Q: A glutamate on a short helix of the target is ringed by binder tryptophan, tyrosine, arginine and serine. The target is a DUF6894 domain-containing protein from Alphaproteobacteria, and the binder is a nanobody.

Target: MAQYFLHVHNGTGFTRDEEGQDFADLTAARIGAIDGIRSILSEEVRSGALDLAGQVEVTDAAGHIALTLPFEEAVEIHRRSTTIEESL

Starting nanobody: QLQLVESGGGLVQAGGSLRLSCTASGSVWEMGWFRQGPGKEREFVAYIYVRSGKTYYADSVKGRFTISRDNAKNTLYLQMNSLKSEDTAVYYCAAYASVDYDEYVWGKGTRVTVSS

The two are predicted to dock like this:
Amino acid sequence: MAQYFLHVHNGTGFTRDEEGQDFADLTAARIGAIDGIRSILSEEVRSGALDLAGQVEVTDAAGHIALTLPFEEAVEIHRRSTTIEESL
Amino acid sequence: QLQLVESGGGLVQAGGSLRLSCTASGSVWEMGWFRQGPGKEREFVAYIYVRSGKTYYADSVKGRFTISRDNAKNTLYLQMNSLKSEDTAVYYCAAYASVDYDEYVWGKGTRVTVSS
Repeated sequence: MAQYFLHVHNGTGFTRDEEGQDFADLTAARIGAIDGIRSILSEEVRSGALDLAGQVEVTDAAGHIALTLPFEEAVEIHRRSTTIEESL
Repeated sequence: QLQLVESGGGLVQAGGSLRLSCTASGSVWEMGWFRQGPGKEREFVAYIYVRSGKTYYADSVKGRFTISRDNAKNTLYLQMNSLKSEDTAVYYCAAYASVDYDEYVWGKGTRVTVSS
């Protein structure tokens, strides 16, 4: 078990995680960060917006960065090419 | 089953340089380097996201270490310059195959010893 802090940087600014959370290991903390990002993005999508410029910074109790996860790396984004079969 | 094979560890004098390599056997979403010094917990060193190319470094290695990838070879590199005795550790390559809830895949590690 290890304590990690999941700090959020996004369009509204920086949200420090003052409380932290116990995780089994770094893998579990990464999953928690992914879940948090997906929750944020899903709420934004409901309002008609999607801002992928944010990130979660995962730190240990001493404040050392253990992982940084950009919002865009927490989801798989598919932008289908628009094929123009005829242009005129 | 994603597999990671590290190489490039060895003995080097303080102030010297080494380059570590890690070849992945399959698709990766993200890759990174971690290290474990004698009597210490495994710690983050550097990380790269394959799609965006974004890189991140631990404060202790910023300006000295550079992470990079050769996409065609599916190979991750860590260029380590200005090495210090504090950099002595076993260096592990780590990767996720996808953004989904996969486990980290870890390499067996490569030992780096920095002598005075």

How do they fit together?

A: The structures and outcomes here all come from computer predictions of the interface, not from measurements. Numbering runs sequentially along each chain, with no antibody scheme. That glutamate is target Glu73, surrounded by binder Trp29, Tyr49, Arg51 and Ser52. Binder Tyr47, Tyr49 and Tyr56 lie along the target strand from Leu67 to Pro70, while binder Glu30 and Tyr96 meet Arg30 on another target helix.

Q: What does the binder edit Tyr101→Ser do to affinity?

A: It raises predicted affinity. The tyrosine has no stable partner, whereas the serine's backbone hydrogen-bonds to target Arg30, perhaps because a smaller residue lets the loop settle closer. Binder Tyr47 also gains a bond to the backbone of target Thr68, though binder Phe34 and Phe44 lose their packing. This mutant becomes the current lead.

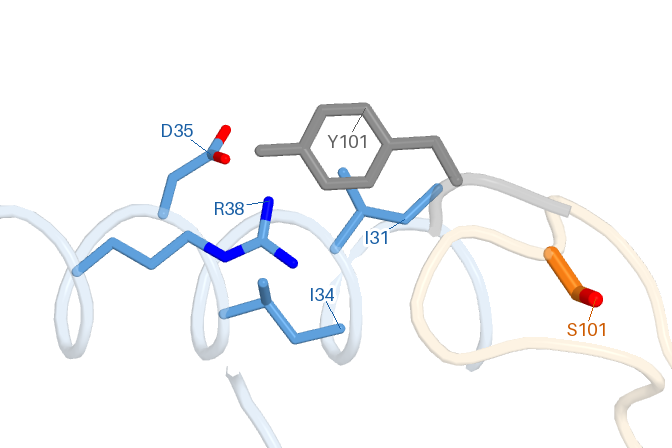
Tyr101→Ser near target Ile31, Ile34, Asp35 and Arg38, with the old side chain gray, the new one orange and target residues blue. Throughout, dashed lines are the polar contacts of just the one model drawn; some don't hold up in repeat predictions, and the text doesn't count them.

Q: If we introduce Ser52→Thr, should we expect the binder to improve?

A: No, expect a decline. Serine hydrogen-bonds to target Glu73 through both backbone and side chain. Threonine rests against target Glu72 but keeps only the side-chain bond, and binder Arg51 loses its bond to the backbone of target Val75. The added methyl group may crowd this turn.

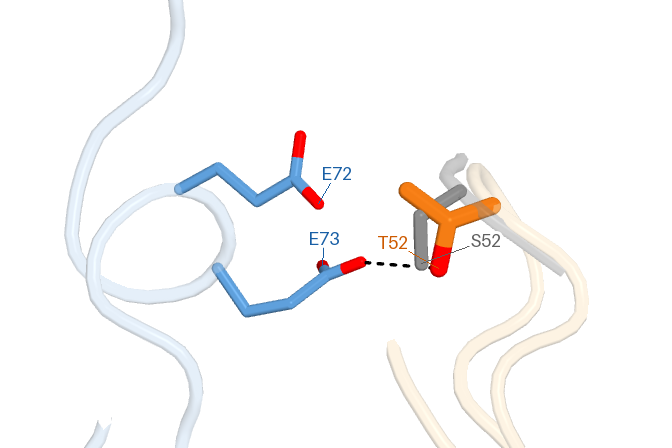
Ser52→Thr beside target Glu72 and Glu73.

Q: Could Val99→Lys cost the binder some of its grip?

A: Yes, the modelled grip loosens. Lysine keeps the backbone bond to target Arg30 and reaches target Val75 and Glu76, forming a salt bridge with the latter. But it gives up valine's packing against target Ala74 and brings a positive charge near target Arg38, which probably outweighs the new bridge.

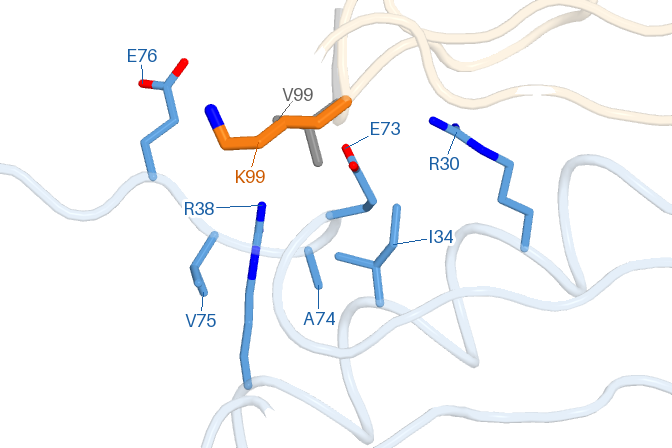
Val99→Lys among target Arg38, Ala74, Val75 and Glu76.

Q: Is binding gained or reduced with Tyr47→Ala, Ser52→Glu and Asp102→Arg together?

A: Gained, by a large predicted margin. Alanine gives up tyrosine's contacts with target Leu67 and Thr68, while binder Phe34 regains target Leu26 and binder Phe44 regains target Ile65 and Ala66. Binder Glu52 loses the bonds to target Glu73 and sits near the like-charged Glu72, and binder Ser101 loses its backbone bond. Position 102 only grazes the target either way. No edit can take sole credit, but all three pass into the current lead.

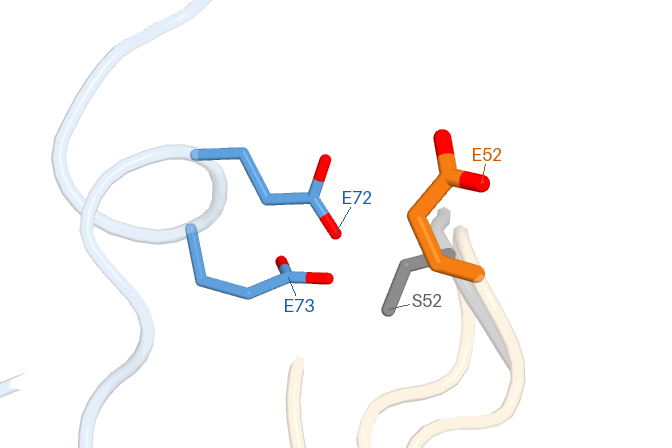
Ser52→Glu beside target Glu72 and Glu73.

Q: Assuming a mutant with Glu30→Tyr, Tyr49→Leu and Arg51→Trp were built, would it beat the current lead?

A: Probably not; it is predicted to fall far short. The edits replace a salt-bridge partner of target Arg30, a ring lying across target Leu69, Pro70 and Glu73, and an arginine bonded to the target's backbone. The mutant has no reliable bound position, so its contacts cannot be read.

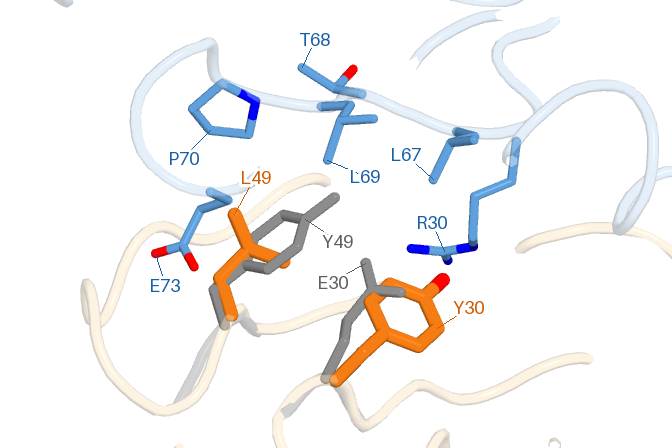
Tyr49→Leu and Glu30→Tyr, laid onto the earlier design's pose, near target Arg30, Leu67, Pro70 and Glu73.

Q: What do Arg51→Ser, Glu52→Asp and Tyr104→Arg do to affinity?

A: They lower predicted affinity sharply. In the current lead, binder Arg51 bonds to the backbone of target Glu72 and Val75, binder Glu52 sits near target Glu72, and binder Tyr104 touches target Leu26 and Arg30. How the mutant docks is uncertain, and the blame cannot be divided.

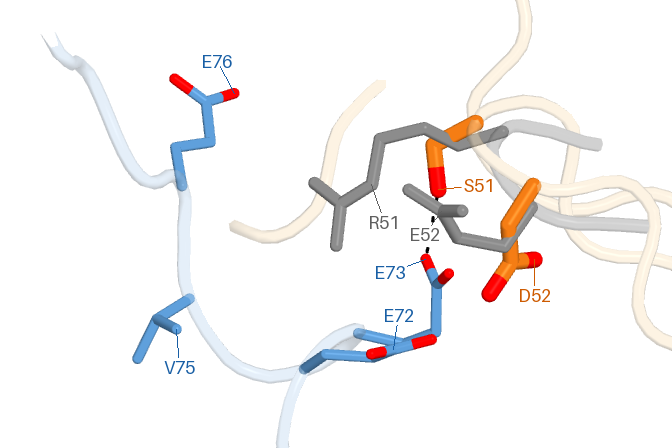
Arg51→Ser and Glu52→Asp near target Glu72, Glu73, Val75 and Glu76.

Q: If we introduce Glu52→Ser, should we expect an improvement?

A: Yes, improvement is expected. Serine restores the bonds to target Glu73 and removes a negative charge beside target Glu72. Binder Trp29 picks up target Val75 and binder Ser101 regains target Arg30, although binder Glu30 loses its salt bridge. This becomes the current lead, and it suggests that the earlier gain comes from Ala47, Arg102 or both in the binder, despite the glutamate.

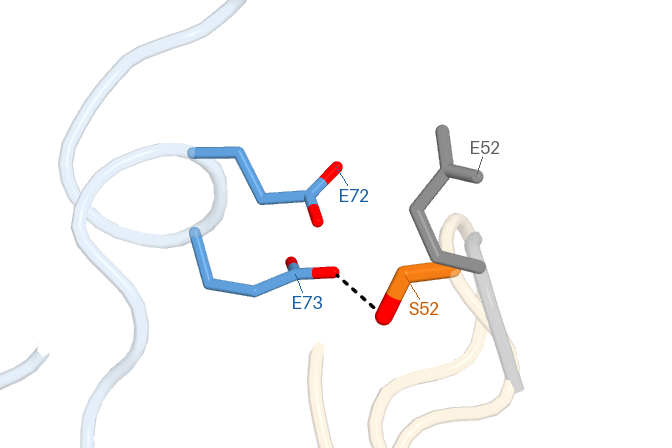
Glu52→Ser beside target Glu72 and Glu73.

Q: Could Trp29→Tyr, Tyr56→Phe and Val99→Trp cost some grip?

A: Yes, the predicted grip loosens greatly. The original residues cover separate parts of the target: the tryptophan meets Glu73, Val75 and Glu76, the tyrosine Leu67 and Thr68, and the valine Ala74. No trustworthy arrangement emerges for the mutant, so the cause stays open.

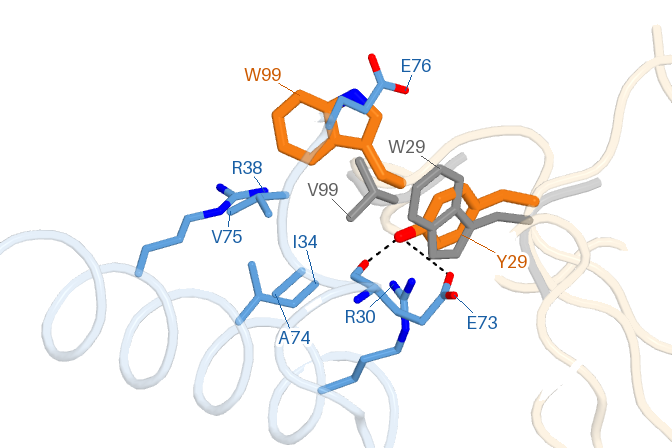
Val99→Trp and Trp29→Tyr near target Arg30, Glu73, Ala74 and Glu76.

Q: Is binding gained or reduced with Trp29→His, Ala47→Tyr and Val99→Ile?

A: Reduced, in the prediction. Histidine holds target Glu73 but lacks tryptophan's reach to Val75 and Glu76. Isoleucine touches that pair while keeping valine's contacts. Binder Tyr47 returns to target Leu67 as binder Tyr56 leaves it. The smaller ring at 29 or the bulk at 47 could be responsible, but no edit is isolated.

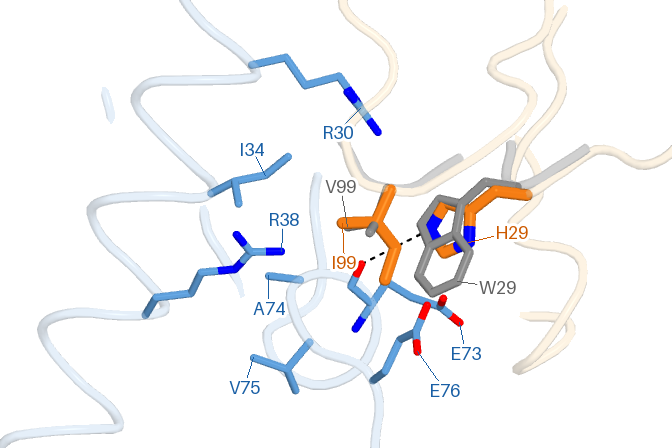
Val99→Ile and Trp29→His near target Glu73, Ala74, Val75 and Glu76.

Q: Assuming the Tyr96→Asp mutant were built, would it beat the current lead?

A: Probably not; its computed binding is far weaker. Tyrosine hydrogen-bonds to target Thr27 and lies against both Thr27 and Arg30. Aspartate trades this for a salt bridge with that arginine, and binder Trp29 shifts from target Val75 and Glu76 toward Leu69. A charge pair seems a poor substitute for nonpolar contact here.

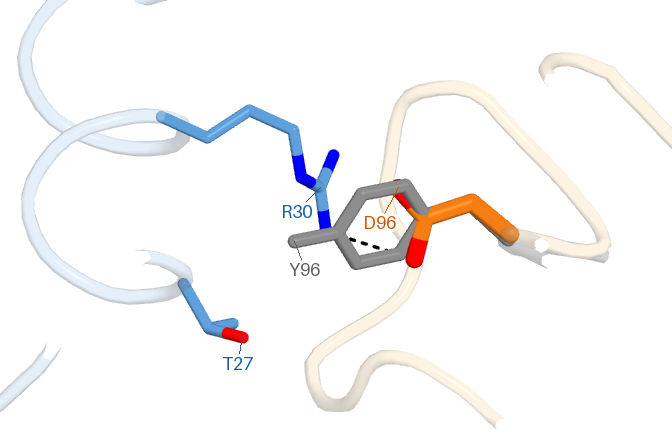
Tyr96→Asp beside target Thr27 and Arg30.

Q: What does Asp100→Gly do to affinity?

A: It lowers predicted affinity a great deal. Aspartate forms a salt bridge with target Arg38, while glycine merely brushes target Arg30 and Ile31. The lost bridge is the likely cause, and glycine may also make the loop floppier.

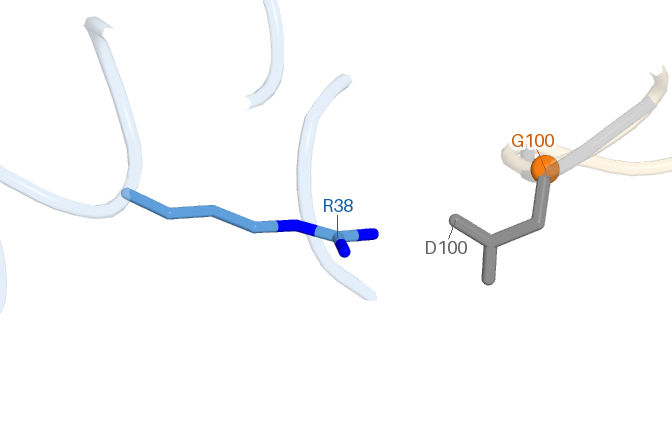
Asp100→Gly beside target Arg38.

Q: If we introduce Glu30→Tyr, Tyr96→Asp and Glu103→His, should the binder improve?

A: No, expect a steep decline. Binder Tyr30 settles against target Leu67, which the glutamate hardly reaches, and position 103 stays peripheral. Binder Asp96 again exchanges packing for a salt bridge with target Arg30. That edit is very costly alone, so it may well explain the result.

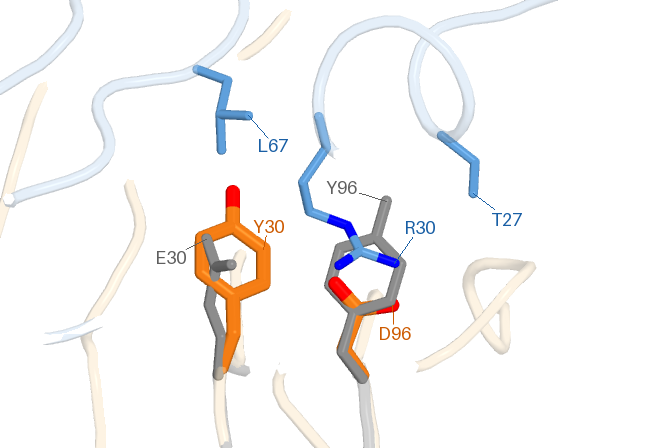
Tyr96→Asp and Glu30→Tyr near target Thr27, Arg30 and Leu67.

Q: Could Tyr56→Asn cost the binder some grip?

A: Yes, the modelled grip is far looser. Tyrosine lies on Leu67 and Thr68 of the target strand, a surface that a short, polar asparagine probably cannot cover. The mutant cannot be placed with confidence, so this inference rests on the old contacts.

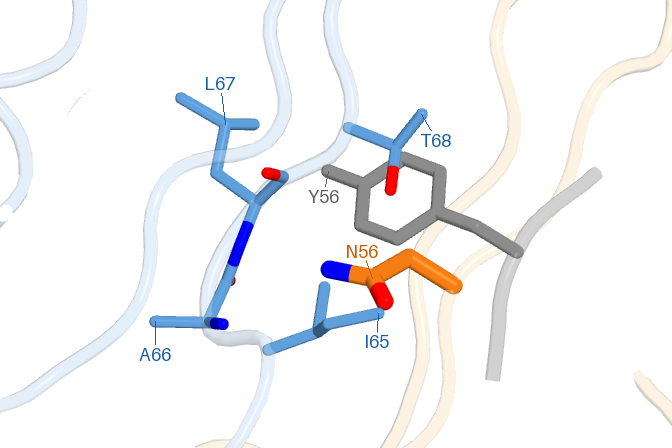
Tyr56→Asn beside target Ile65, Ala66, Leu67 and Thr68.

Q: Is binding gained or reduced with Val99→Ser?

A: Predicted binding is greatly reduced. Serine loses both the packing against target Ala74 and the backbone bond to target Arg30. Binder Trp29 shifts, and binder Tyr96 no longer rests on target Thr27. A small polar side chain apparently cannot seat the loop as valine does.

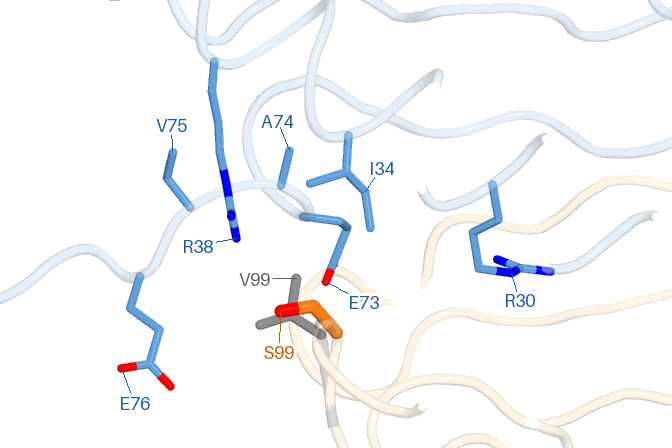
Val99→Ser among target Arg30, Ile34, Arg38 and Ala74.

Q: If the Ser52→His mutant were built, would it outdo the current lead?

A: Probably not; it is expected to fall short. Like threonine, histidine touches target Glu72 and keeps a side-chain bond to target Glu73, but loses the backbone bond. Serine's small size seems to be what lets this turn approach closely.

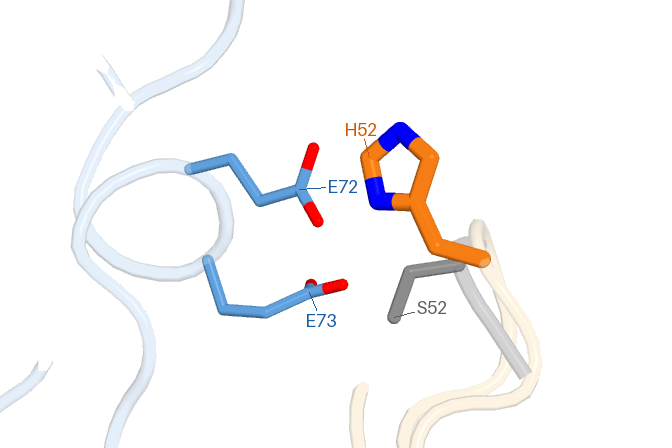
Ser52→His beside target Glu72 and Glu73.

Q: What does Tyr96→Val do to affinity?

A: Nothing meaningful; predicted affinity holds steady, and the current lead stays. Valine loses target Thr27 but still lies against target Arg30, suggesting that this packing is the useful part. Binder Trp29 shifts much as it does with aspartate at 96, so that shift alone is unlikely to explain aspartate's large penalty.

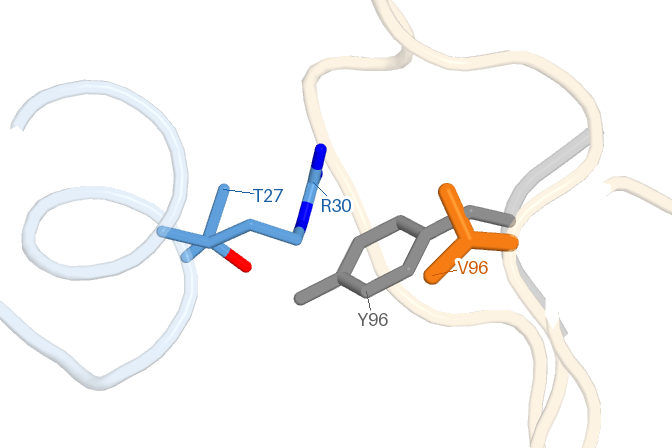
Tyr96→Val beside target Thr27 and Arg30.

Q: Should we expect Val99→Pro to improve the binder?

A: No, expect a large decline. Proline keeps the backbone bond to target Arg30 but loses target Ala74, and binder Trp29 moves off target Val75 and Glu76. Lysine, serine and proline all give up that alanine, which points to its packing as important. Proline's rigid ring may also distort the loop.

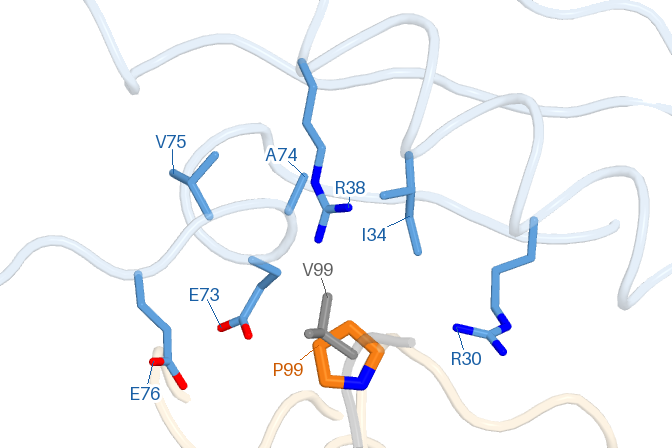
Val99→Pro among target Arg30, Ile34, Arg38 and Ala74.

Q: Could Arg51→Trp cost some grip?

A: Yes, the computed grip loosens severely. Arginine hydrogen-bonds to the backbone of target Glu72 and Val75, while tryptophan only skims target Glu73. Its stiff ring apparently cannot replace a flexible side chain tipped with hydrogen-bond donors.

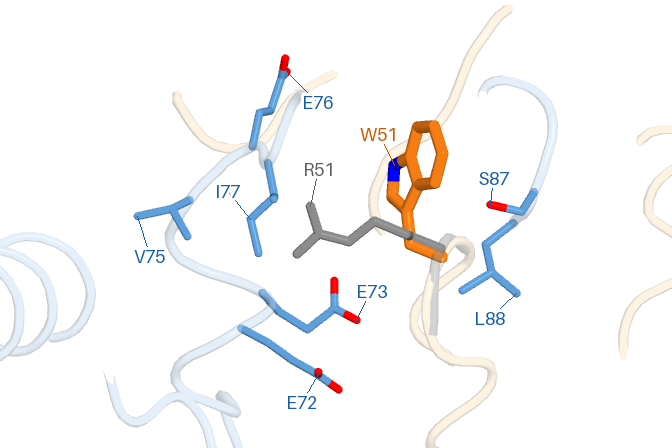
Arg51→Trp near target Glu72, Glu73, Val75 and Ile77.

Q: Is binding gained or reduced with Arg51→Met?

A: Reduced, by a large predicted margin. Methionine is long and flexible too, but it cannot donate those hydrogen bonds and finds no lasting contact. Together with the tryptophan result, this suggests that arginine's charged, hydrogen-bonding tip is what counts.

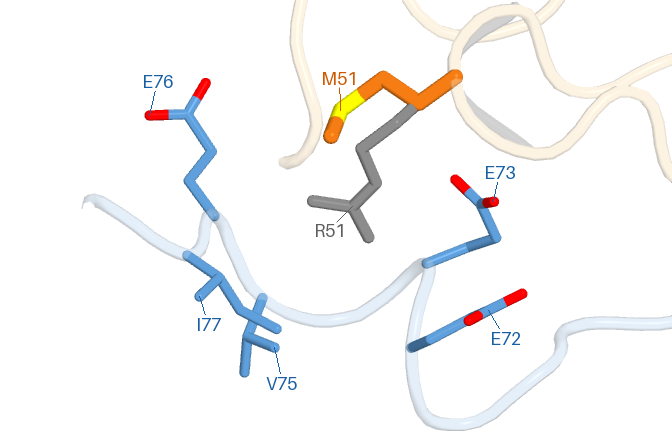
Arg51→Met near target Glu72, Glu73, Val75 and Ile77.

Q: Which design comes out best overall?

A: The one carrying Tyr47→Ala, Tyr101→Ser and Asp102→Arg, with serine back at 52. It is predicted to bind far better than the start, and its interface is modelled with confidence.

Its sequence: QLQLVESGGGLVQAGGSLRLSCTASGSVWEMGWFRQGPGKEREFVAAIYVRSGKTYYADSVKGRFTISRDNAKNTLYLQMNSLKSEDTAVYYCAAYASVDSREYVWGKGTRVTVSS

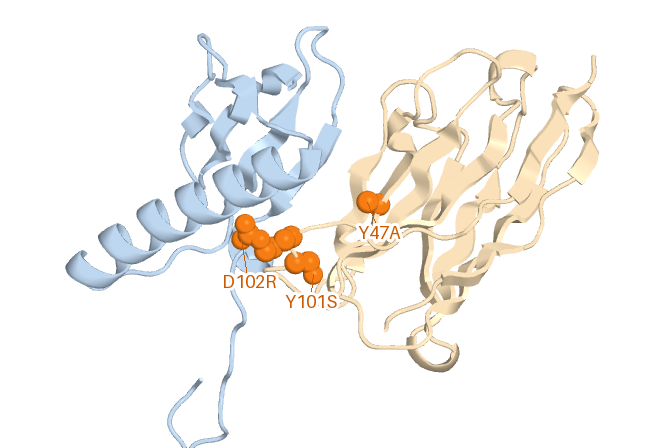
The final complex, with the target pale blue, the binder pale orange and side chains that differ from the start as orange spheres.

Q: What does this target want from a binder?

A: The predictions favor precise hydrogen bonding around target Glu72 to Val75, with arginine at binder position 51 reaching the backbone and a small serine at 52 holding target Glu73. Binder Trp29 and Tyr49 flank that glutamate, though neither is tested alone. Along the target strand, they favor tyrosine at 56.

Toward the helix bearing target Arg30, they favor a binder side chain at 96 that can pack against the arginine, either tyrosine or valine. They also favor valine at 99 against target Ala74, aspartate at 100 paired with target Arg38, and serine over tyrosine at 101. Binder Ala47 and Arg102 are supported only as a pair, and neither makes a firm contact that explains the gain.

They disfavor hydrophobic replacements at 51, larger or acidic residues at 52, asparagine at 56, glycine at 100, and residues at 99 that abandon target Ala74. At both 96 and 99, a new salt bridge gained at the cost of the existing packing is predicted to weaken binding.